User: What surface does this minibinder cover on its target, an SCP-2 sterol transfer family protein from an unclassified Fibrobacter?

Target: MTGTIVNCDHQKMLVFVNELSGQVGLVTINSRPYPKKGMETQLKICASDFAFLEHDSFVDCSALFVKSVADFKMLMQNGQVSLIGNLDSDTMDKVVLAAADSRHLNVFQKKFFDSAL

Starting binder: NGSAFVLRFKFYDISNYTKIHEVELKGLTISVYQNGNFLAVRVYDANGKEVETDGLADRLDDDTVLVQIGHIFYKDADGKEVVLDNFEFTFKLQ

The predicted pose of the binder on its target:
């Protein structure tokens, strides 16, 4: 008996935070929070507010993923990465605040959350 | 304004990928696969069963790969959630 649900479609939803120094900064949207990282870093977003969600989800503001702009563009071009929606500015403000207070991000990672103009 | 794009990353079946690196950590195996410019991260438990992860791999330069794992989403046989802390490492392509 499996104790873990295998991701058969191997898909992840991520928020594009910013581009700095040839790198794209990304945070994940997960179906479950990570309480051990502090619930203040786990921003709940509701399926009733976002059409791309099938269920209420959590933005994980405790971890930042980076990908080179060159590889990111190639993944967009070949369809492995696609745009499926947006977080509104109010929700993104909450993401930025949660990341700014996170003890799990270093100073370089936090720079991605500085104002995206 | 400050709104942000939400993206879906699709990871194709890795049956045609080549395993290029493997690390063991706390009874889990973290494997990195490559097909051309495409990199994939998979995590397996002690029985060889794939467990869910948010792991991503990226090329830092011609020779160096960065692997970043924010969390490994794992439930044991009793349904208890097991989560590892943020983890990252680099390795050289050879």
């Amino acid at each position: 008996m499996t104790g873990t649900i295998v991701n058969c479609d191997h898909q992840k939803m991520l928020v594009f935070v910013n581009e700095l120094s040839g790198q794209v900064g990304l945070v994940t949207i997960n179906s479950r929070p990570y309480p051990k990282k502090g619930m203040e870093t786990q921003l709940k977003i509701c399926a009733s507010d976002f059409a791309f969600l099938e269920h209420d989800s959590f933005v994980d503001c405790s971890a930042l993923f980076v990908k080179s702009v060159a590889d990111f563009k190639m993944l967009m071009q070949n369809g492995q990465v696609s745009l499926i929606g947006n977080l509104d500015s109010d929700t993104m403000d909450k993401v930025v605040l949660a990341a700014a207070d996170s003890r799990h991000l270093n100073v370089f990672q936090k720079k991605f959350f500085d104002s995206a103009l | 304004n400050g709104s942000a794009f939400v993206l879906r990353f699709k990871f194709y079946d890795i049956s045609n990928y080549t395993k290029i690196h493997e690390v063991e950590l706390k009874g889990l195996t973290i494997s990195v696969y490559q097909n051309g410019n495409f990199l994939a991260v998979r995590v397996y438990d002690a029985n060889g069963k794939e467990v869910e992860t948010d792991g991503l791999a990226d090329r830092l330069d011609d020779d160096t790969v960065l692997v970043q794992i924010g969390h490994i989403f794992y439930k044991d046989a009793d349904g208890k959630e097991v989560v590892l802390d943020n983890f990252e490492f680099t390795f050289k392509l050879q």

Model: It covers a surface built largely of strands, with flanking loops and helices. The binder's first strand pairs with two target segments, His10 to Phe16 and Gln80 to Leu87. Other binder residues reach the target around Phe65, Met74 and Tyr34. All structures and outcomes here are computed predictions, so real binding may differ.

User: The starting binder is our template. Its Asn86 hydrogen-bonds to target Lys37 and the Ser62 backbone. What does N86P do?

Model: Predicted affinity is about the same, so the template stays. Proline gives up both bonds and rests against target Ala63, suggesting that those bonds are replaceable.

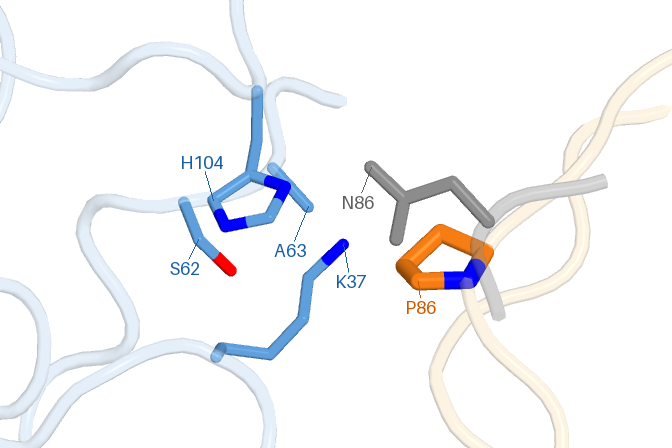
N86P near target Lys37, Ser62 and Ala63, with the old side chain gray, the new one orange and target residues blue. Throughout, dashed lines are the polar contacts of just the one model drawn; some don't hold up in repeat predictions, and the text doesn't count them.

User: What about I72Q? Binder Ile72 sits in a strand and makes no consistent target contact.

Model: This mutant ranks higher and becomes the template. Glutamine only grazes target Tyr34, so the contacts do not explain the gain.

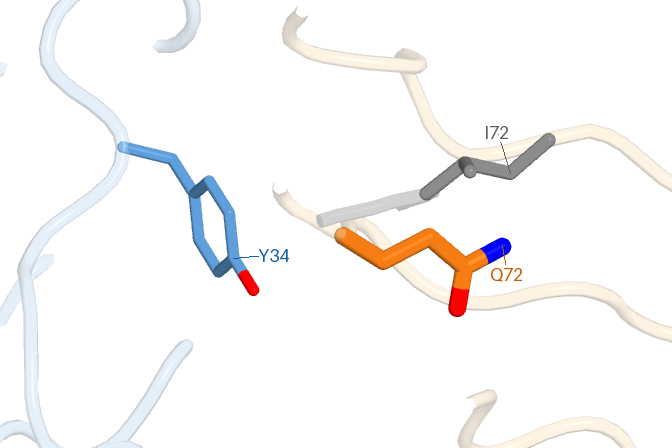
I72Q beside target Tyr34.

User: Binder Tyr12, in the loop after the first strand, lies against target Cys8 and Gln80. How does Y12P fare?

Model: It is predicted to improve binding and is carried forward. Proline just brushes target Gln80, while binder Arg42 and Glu50 gain contact with target His10. Its ring restricts the backbone and may favor a loop shape that suits this site.

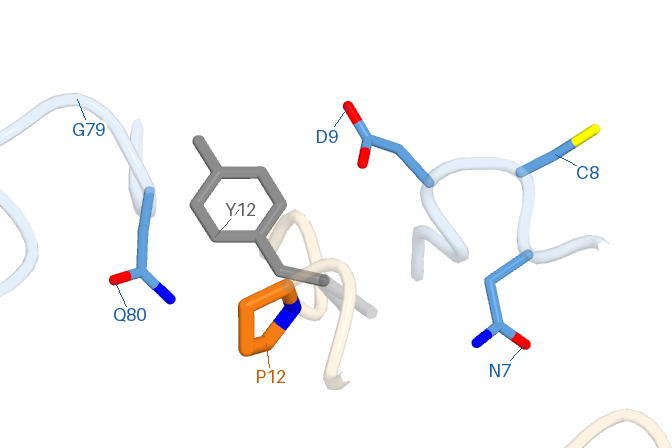
Y12P with target Cys8 and Gln80.

User: And D54L, where the binder's loop aspartate touches target Lys12 and Thr28?

Model: Predicted affinity increases, and the edit joins the template. Leucine nestles against target Lys12, Leu14 and Phe65. These offer a largely nonpolar surface, including the lysine's carbon chain, which probably suits leucine better than a charged group. Nearby, target Phe65 loses contact with binder Leu56 and gains it with binder Asn86.

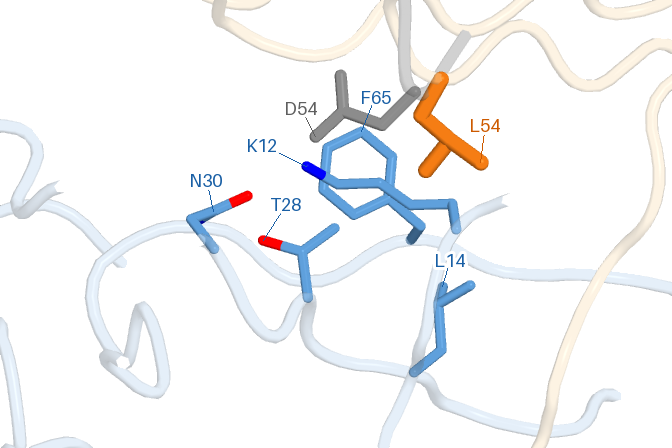
D54L among target Lys12, Leu14, Thr28 and Phe65.

User: Binder loop residue Asp85 hydrogen-bonds to target Tyr34 and forms a salt bridge with Lys36. What happens with D85I?

Model: The ranking hardly moves, and the edit is left out. Isoleucine loses those links and skims target Lys37. Binder His71 gains contacts with target Tyr34 and Lys37, which may compensate.

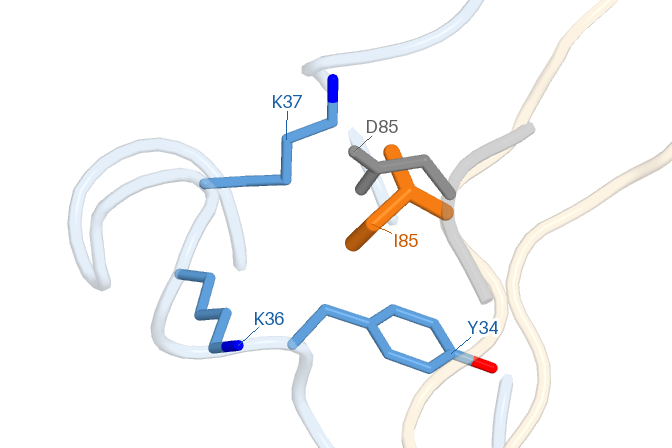
D85I near target Tyr34, Lys36 and Lys37.

User: E81D shortens a binder strand residue that forms a salt bridge with target Arg32. Does that matter?

Model: The mutant performs comparably in silico, so Glu81 stays. Aspartate makes no lasting target contact, which suggests that the bridge contributes little.

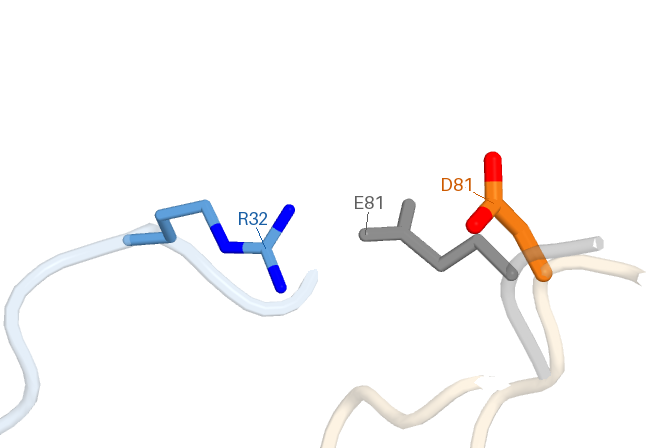
E81D beside target Arg32.

User: In the binder's first strand, Ala4 pairs with the backbone of target Leu87 and touches Met92. What does A4V do?

Model: It is predicted to impair binding and is dropped. Valine keeps the pairing and adds contacts with target Asn86 and Leu87, but binder Asn1 and Ser3 lose their hold on target Asp93 and Asp88, respectively. The branched side chain may displace the end of the binder chain.

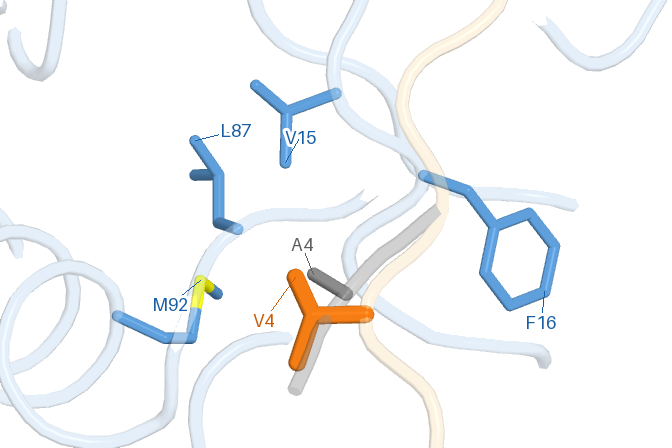
A4V with target Phe16, Leu87 and Met92.

User: How about E52N, in a binder loop where glutamate leans on target His10?

Model: Predicted affinity is essentially unchanged, and the template stands. Asparagine also meets target His10, so this contact seems not to need a negative charge.

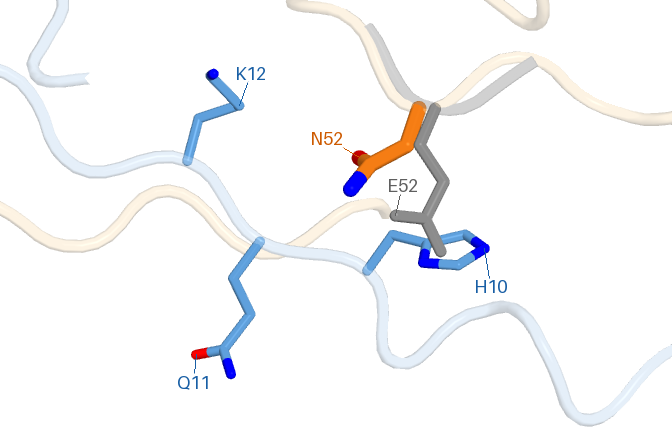
E52N near target His10, Gln11 and Lys12.

User: Binder Phe9 pairs with the backbone of target Lys12 and contacts Leu14, Leu26, Phe72 and Val81. What follows from F9E?

Model: Predicted affinity decreases, so Phe9 is retained. Glutamate preserves the backbone bond, but of those nonpolar target residues it touches only Val81. The likely cost is removing an aromatic ring from a hydrophobic cluster and putting a charge in its place.

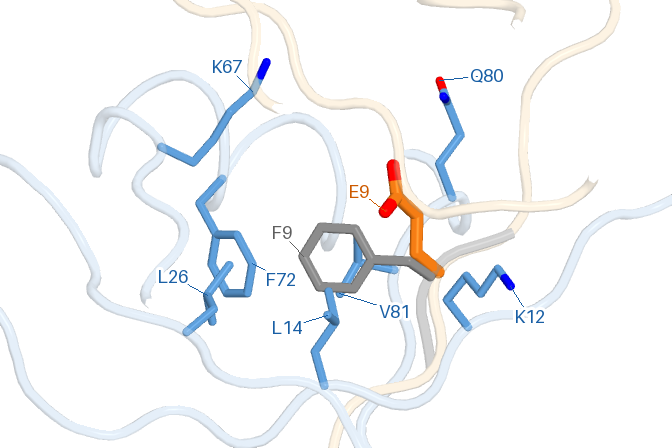
F9E among target Leu14, Leu26, Phe72 and Val81.

User: R42A trims a binder strand arginine that lightly touches target Cys8. What is the result?

Model: It ranks level with the template and is not adopted. Alanine has similarly faint contact with target Cys8, so the long charged side chain appears dispensable.

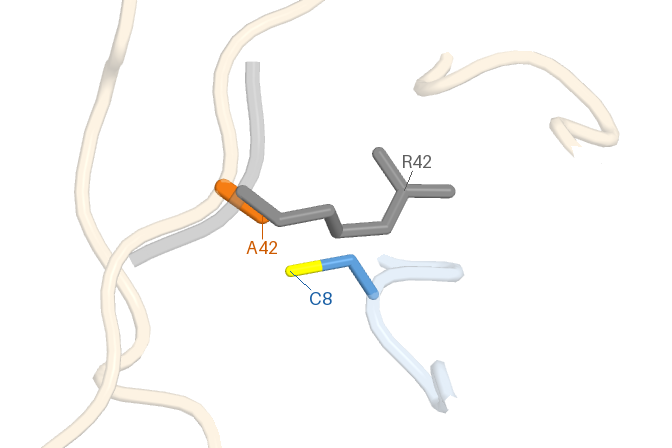
R42A beside target Cys8.

User: Binder Lys10 pairs through its backbone with target Gln80. What does K10I change?

Model: Predicted binding holds steady, and lysine stays. Isoleucine keeps the pairing and adds packing against target Gln80. The backbone probably does the main work at this strand position.

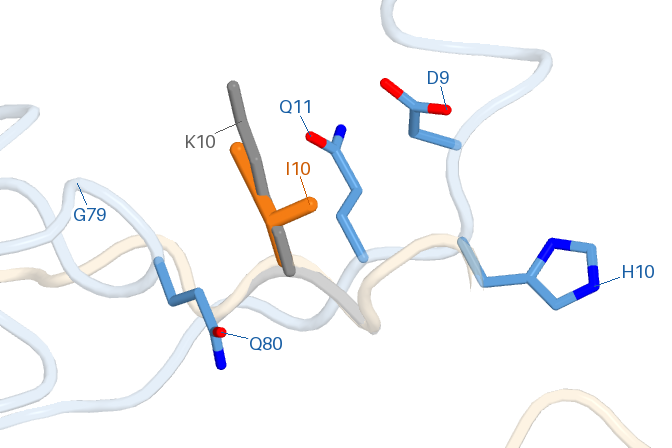
K10I near target Gln11 and Gln80.

User: And F73Y, on a binder strand whose phenylalanine rests against target Arg32 and Tyr34?

Model: It roughly matches the template in silico and is set aside. Tyrosine keeps target Arg32 and hydrogen-bonds to the Pro33 backbone, but loses the Tyr34 contact, possibly an even trade.

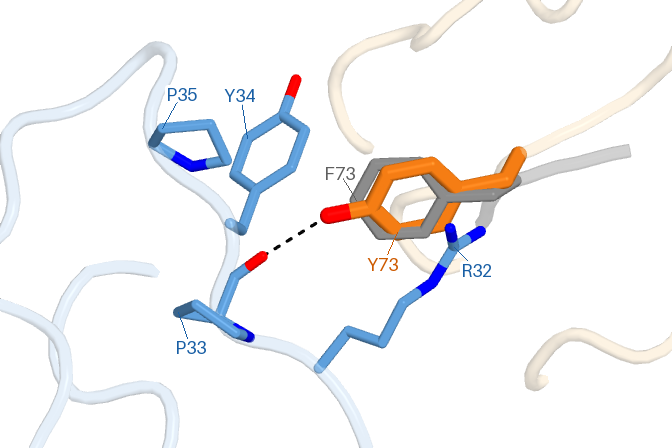
F73Y with target Arg32, Pro33 and Tyr34.

User: Binder Val83, in another strand, also touches target Tyr34. How does V83R compare?

Model: It underperforms in silico, so valine remains. Arginine still reaches target Tyr34, and the contacts give no clear cause. A positive charge near target Lys36 and Lys37 may be unfavorable, or valine may support the strand better.

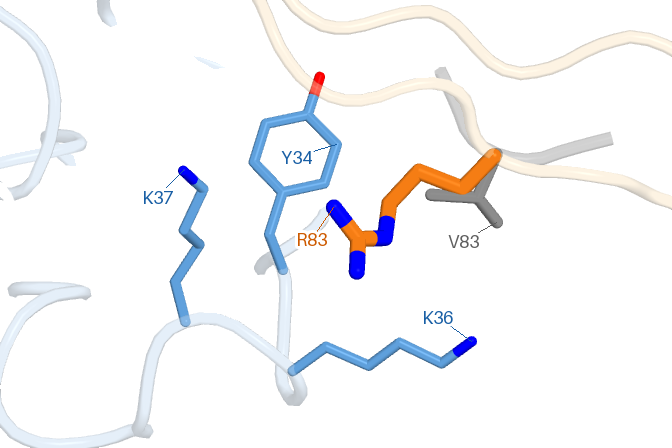
V83R near target Tyr34, Lys36 and Lys37.

User: What if E81W puts a large aromatic where the binder's glutamate pairs with target Arg32?

Model: There is no clear shift in predicted affinity, and the template is unchanged. Tryptophan makes only glancing contact with target Arg32. As with E81D, the salt bridge looks optional.

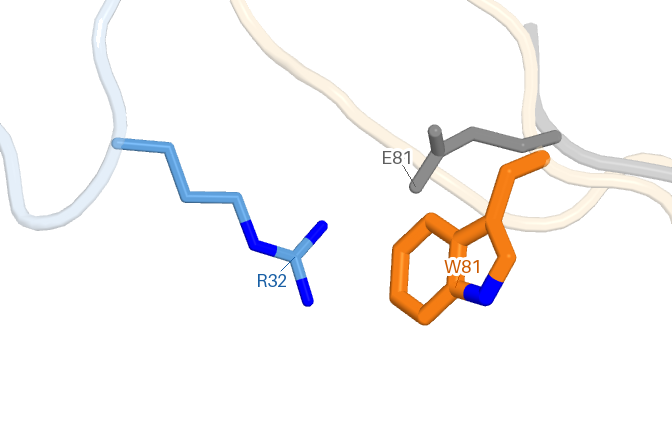
E81W beside target Arg32.

User: Binder loop residue Asn37 sits against target Met74. What about N37V?

Model: The mutant ranks about the same and is not taken forward. Valine touches the same methionine, so a more hydrophobic side chain apparently adds little here.

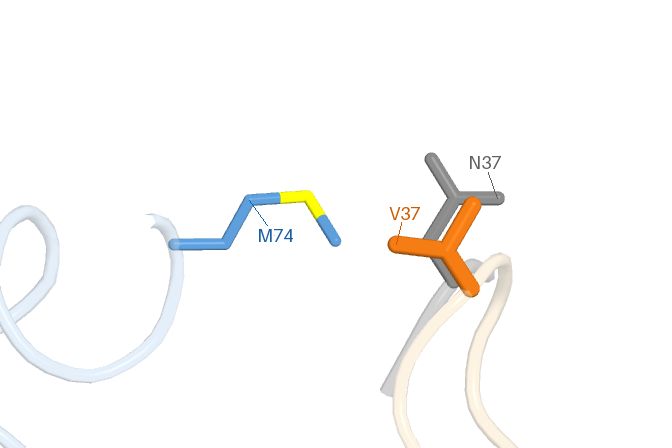
N37V beside target Met74.

User: At the binder's tip, Asn1 makes backbone and side-chain hydrogen bonds to target Asp93. How does N1Q do?

Model: Predicted binding is similar, so asparagine stays. Glutamine retains the backbone bond and lies along target Met92, Asp93 and Val96, perhaps offsetting the lost side-chain bond.

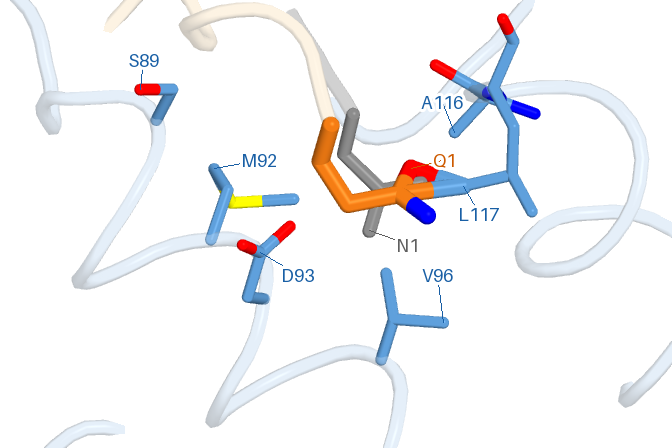
N1Q with target Met92, Asp93 and Val96.

User: Binder strand residue Phe38 covers target Met74, Leu75 and Asn78. What does F38I do?

Model: Its computed performance is on a par with the template, which keeps phenylalanine. Isoleucine reaches only target Met74, suggesting that broad coverage of this helix is not essential.

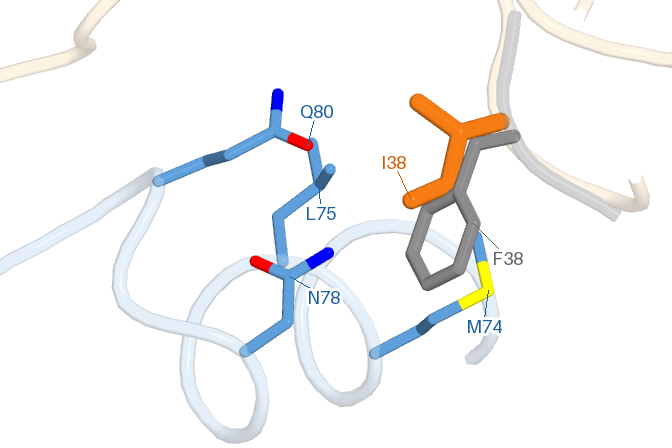
F38I near target Met74, Leu75 and Asn78.

User: In the current template, binder Asn86 hydrogen-bonds to target Lys37 and touches Phe65. What happens with N86Y?

Model: It is predicted to boost binding and enters the template. Tyrosine gives up the hydrogen bond and settles against target Ala63 and Phe65, while binder Leu56 and Gln68 regain contacts with target Phe65 and Leu64, respectively. Proline, on the starting template, reached only Ala63 without a gain, so a ring spanning both residues may be what helps.

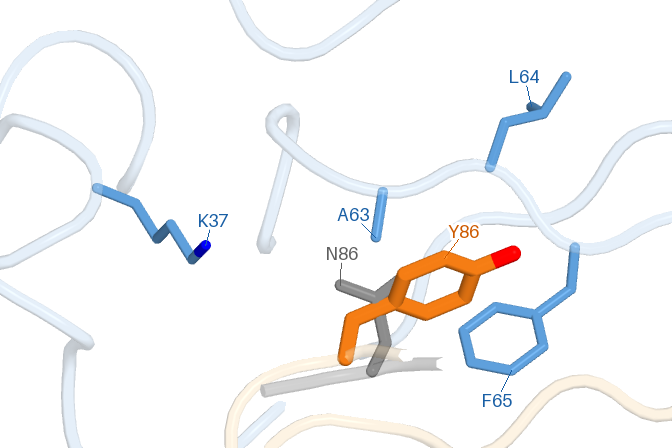
N86Y among target Lys37, Ala63, Leu64 and Phe65.

User: Which design is best overall?

Model: The mutant carrying Y12P/D54L/I72Q/N86Y, which ranks far higher than the start and has a confidently predicted interface.

Its sequence: NGSAFVLRFKFPDISNYTKIHEVELKGLTISVYQNGNFLAVRVYDANGKEVETLGLADRLDDDTVLVQIGHQFYKDADGKEVVLDYFEFTFKLQ

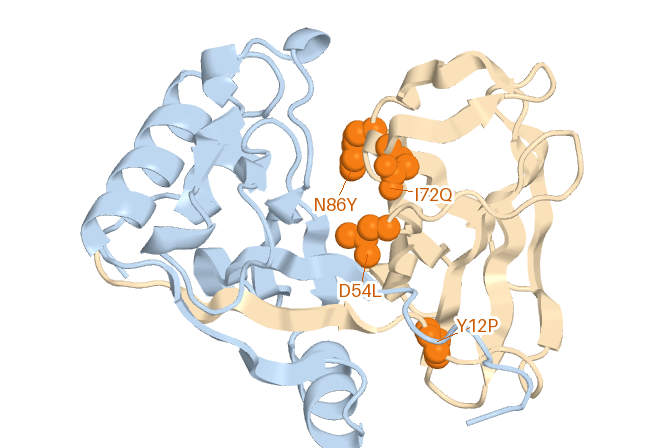
The whole complex, with the target pale blue, the binder pale orange and the Y12P/D54L/I72Q/N86Y side chains as orange spheres.

User: What does this target want from a binder?

Model: The predictions favor a binder strand, from Ala4 to Lys10, that pairs with target backbone on both sides. They prefer small alanine to valine at position 4, and the modelled strand sets hydrophobic Val6, Leu7 and Phe9 against nonpolar target residues, though only Phe9 among those three is tested by an edit.

They also favor nonpolar or aromatic side chains around target Phe65, supplied by binder Leu54 and Tyr86. Binder Pro12 may help through loop shape, while Gln72 is preferred for reasons the contacts leave open.

The edits to avoid are added bulk at binder position 4, a negative charge at 9 and arginine at 83. The salt bridges to target Arg32 and Lys36 can each be lost with little predicted effect, and an extra contact does not by itself raise predicted affinity.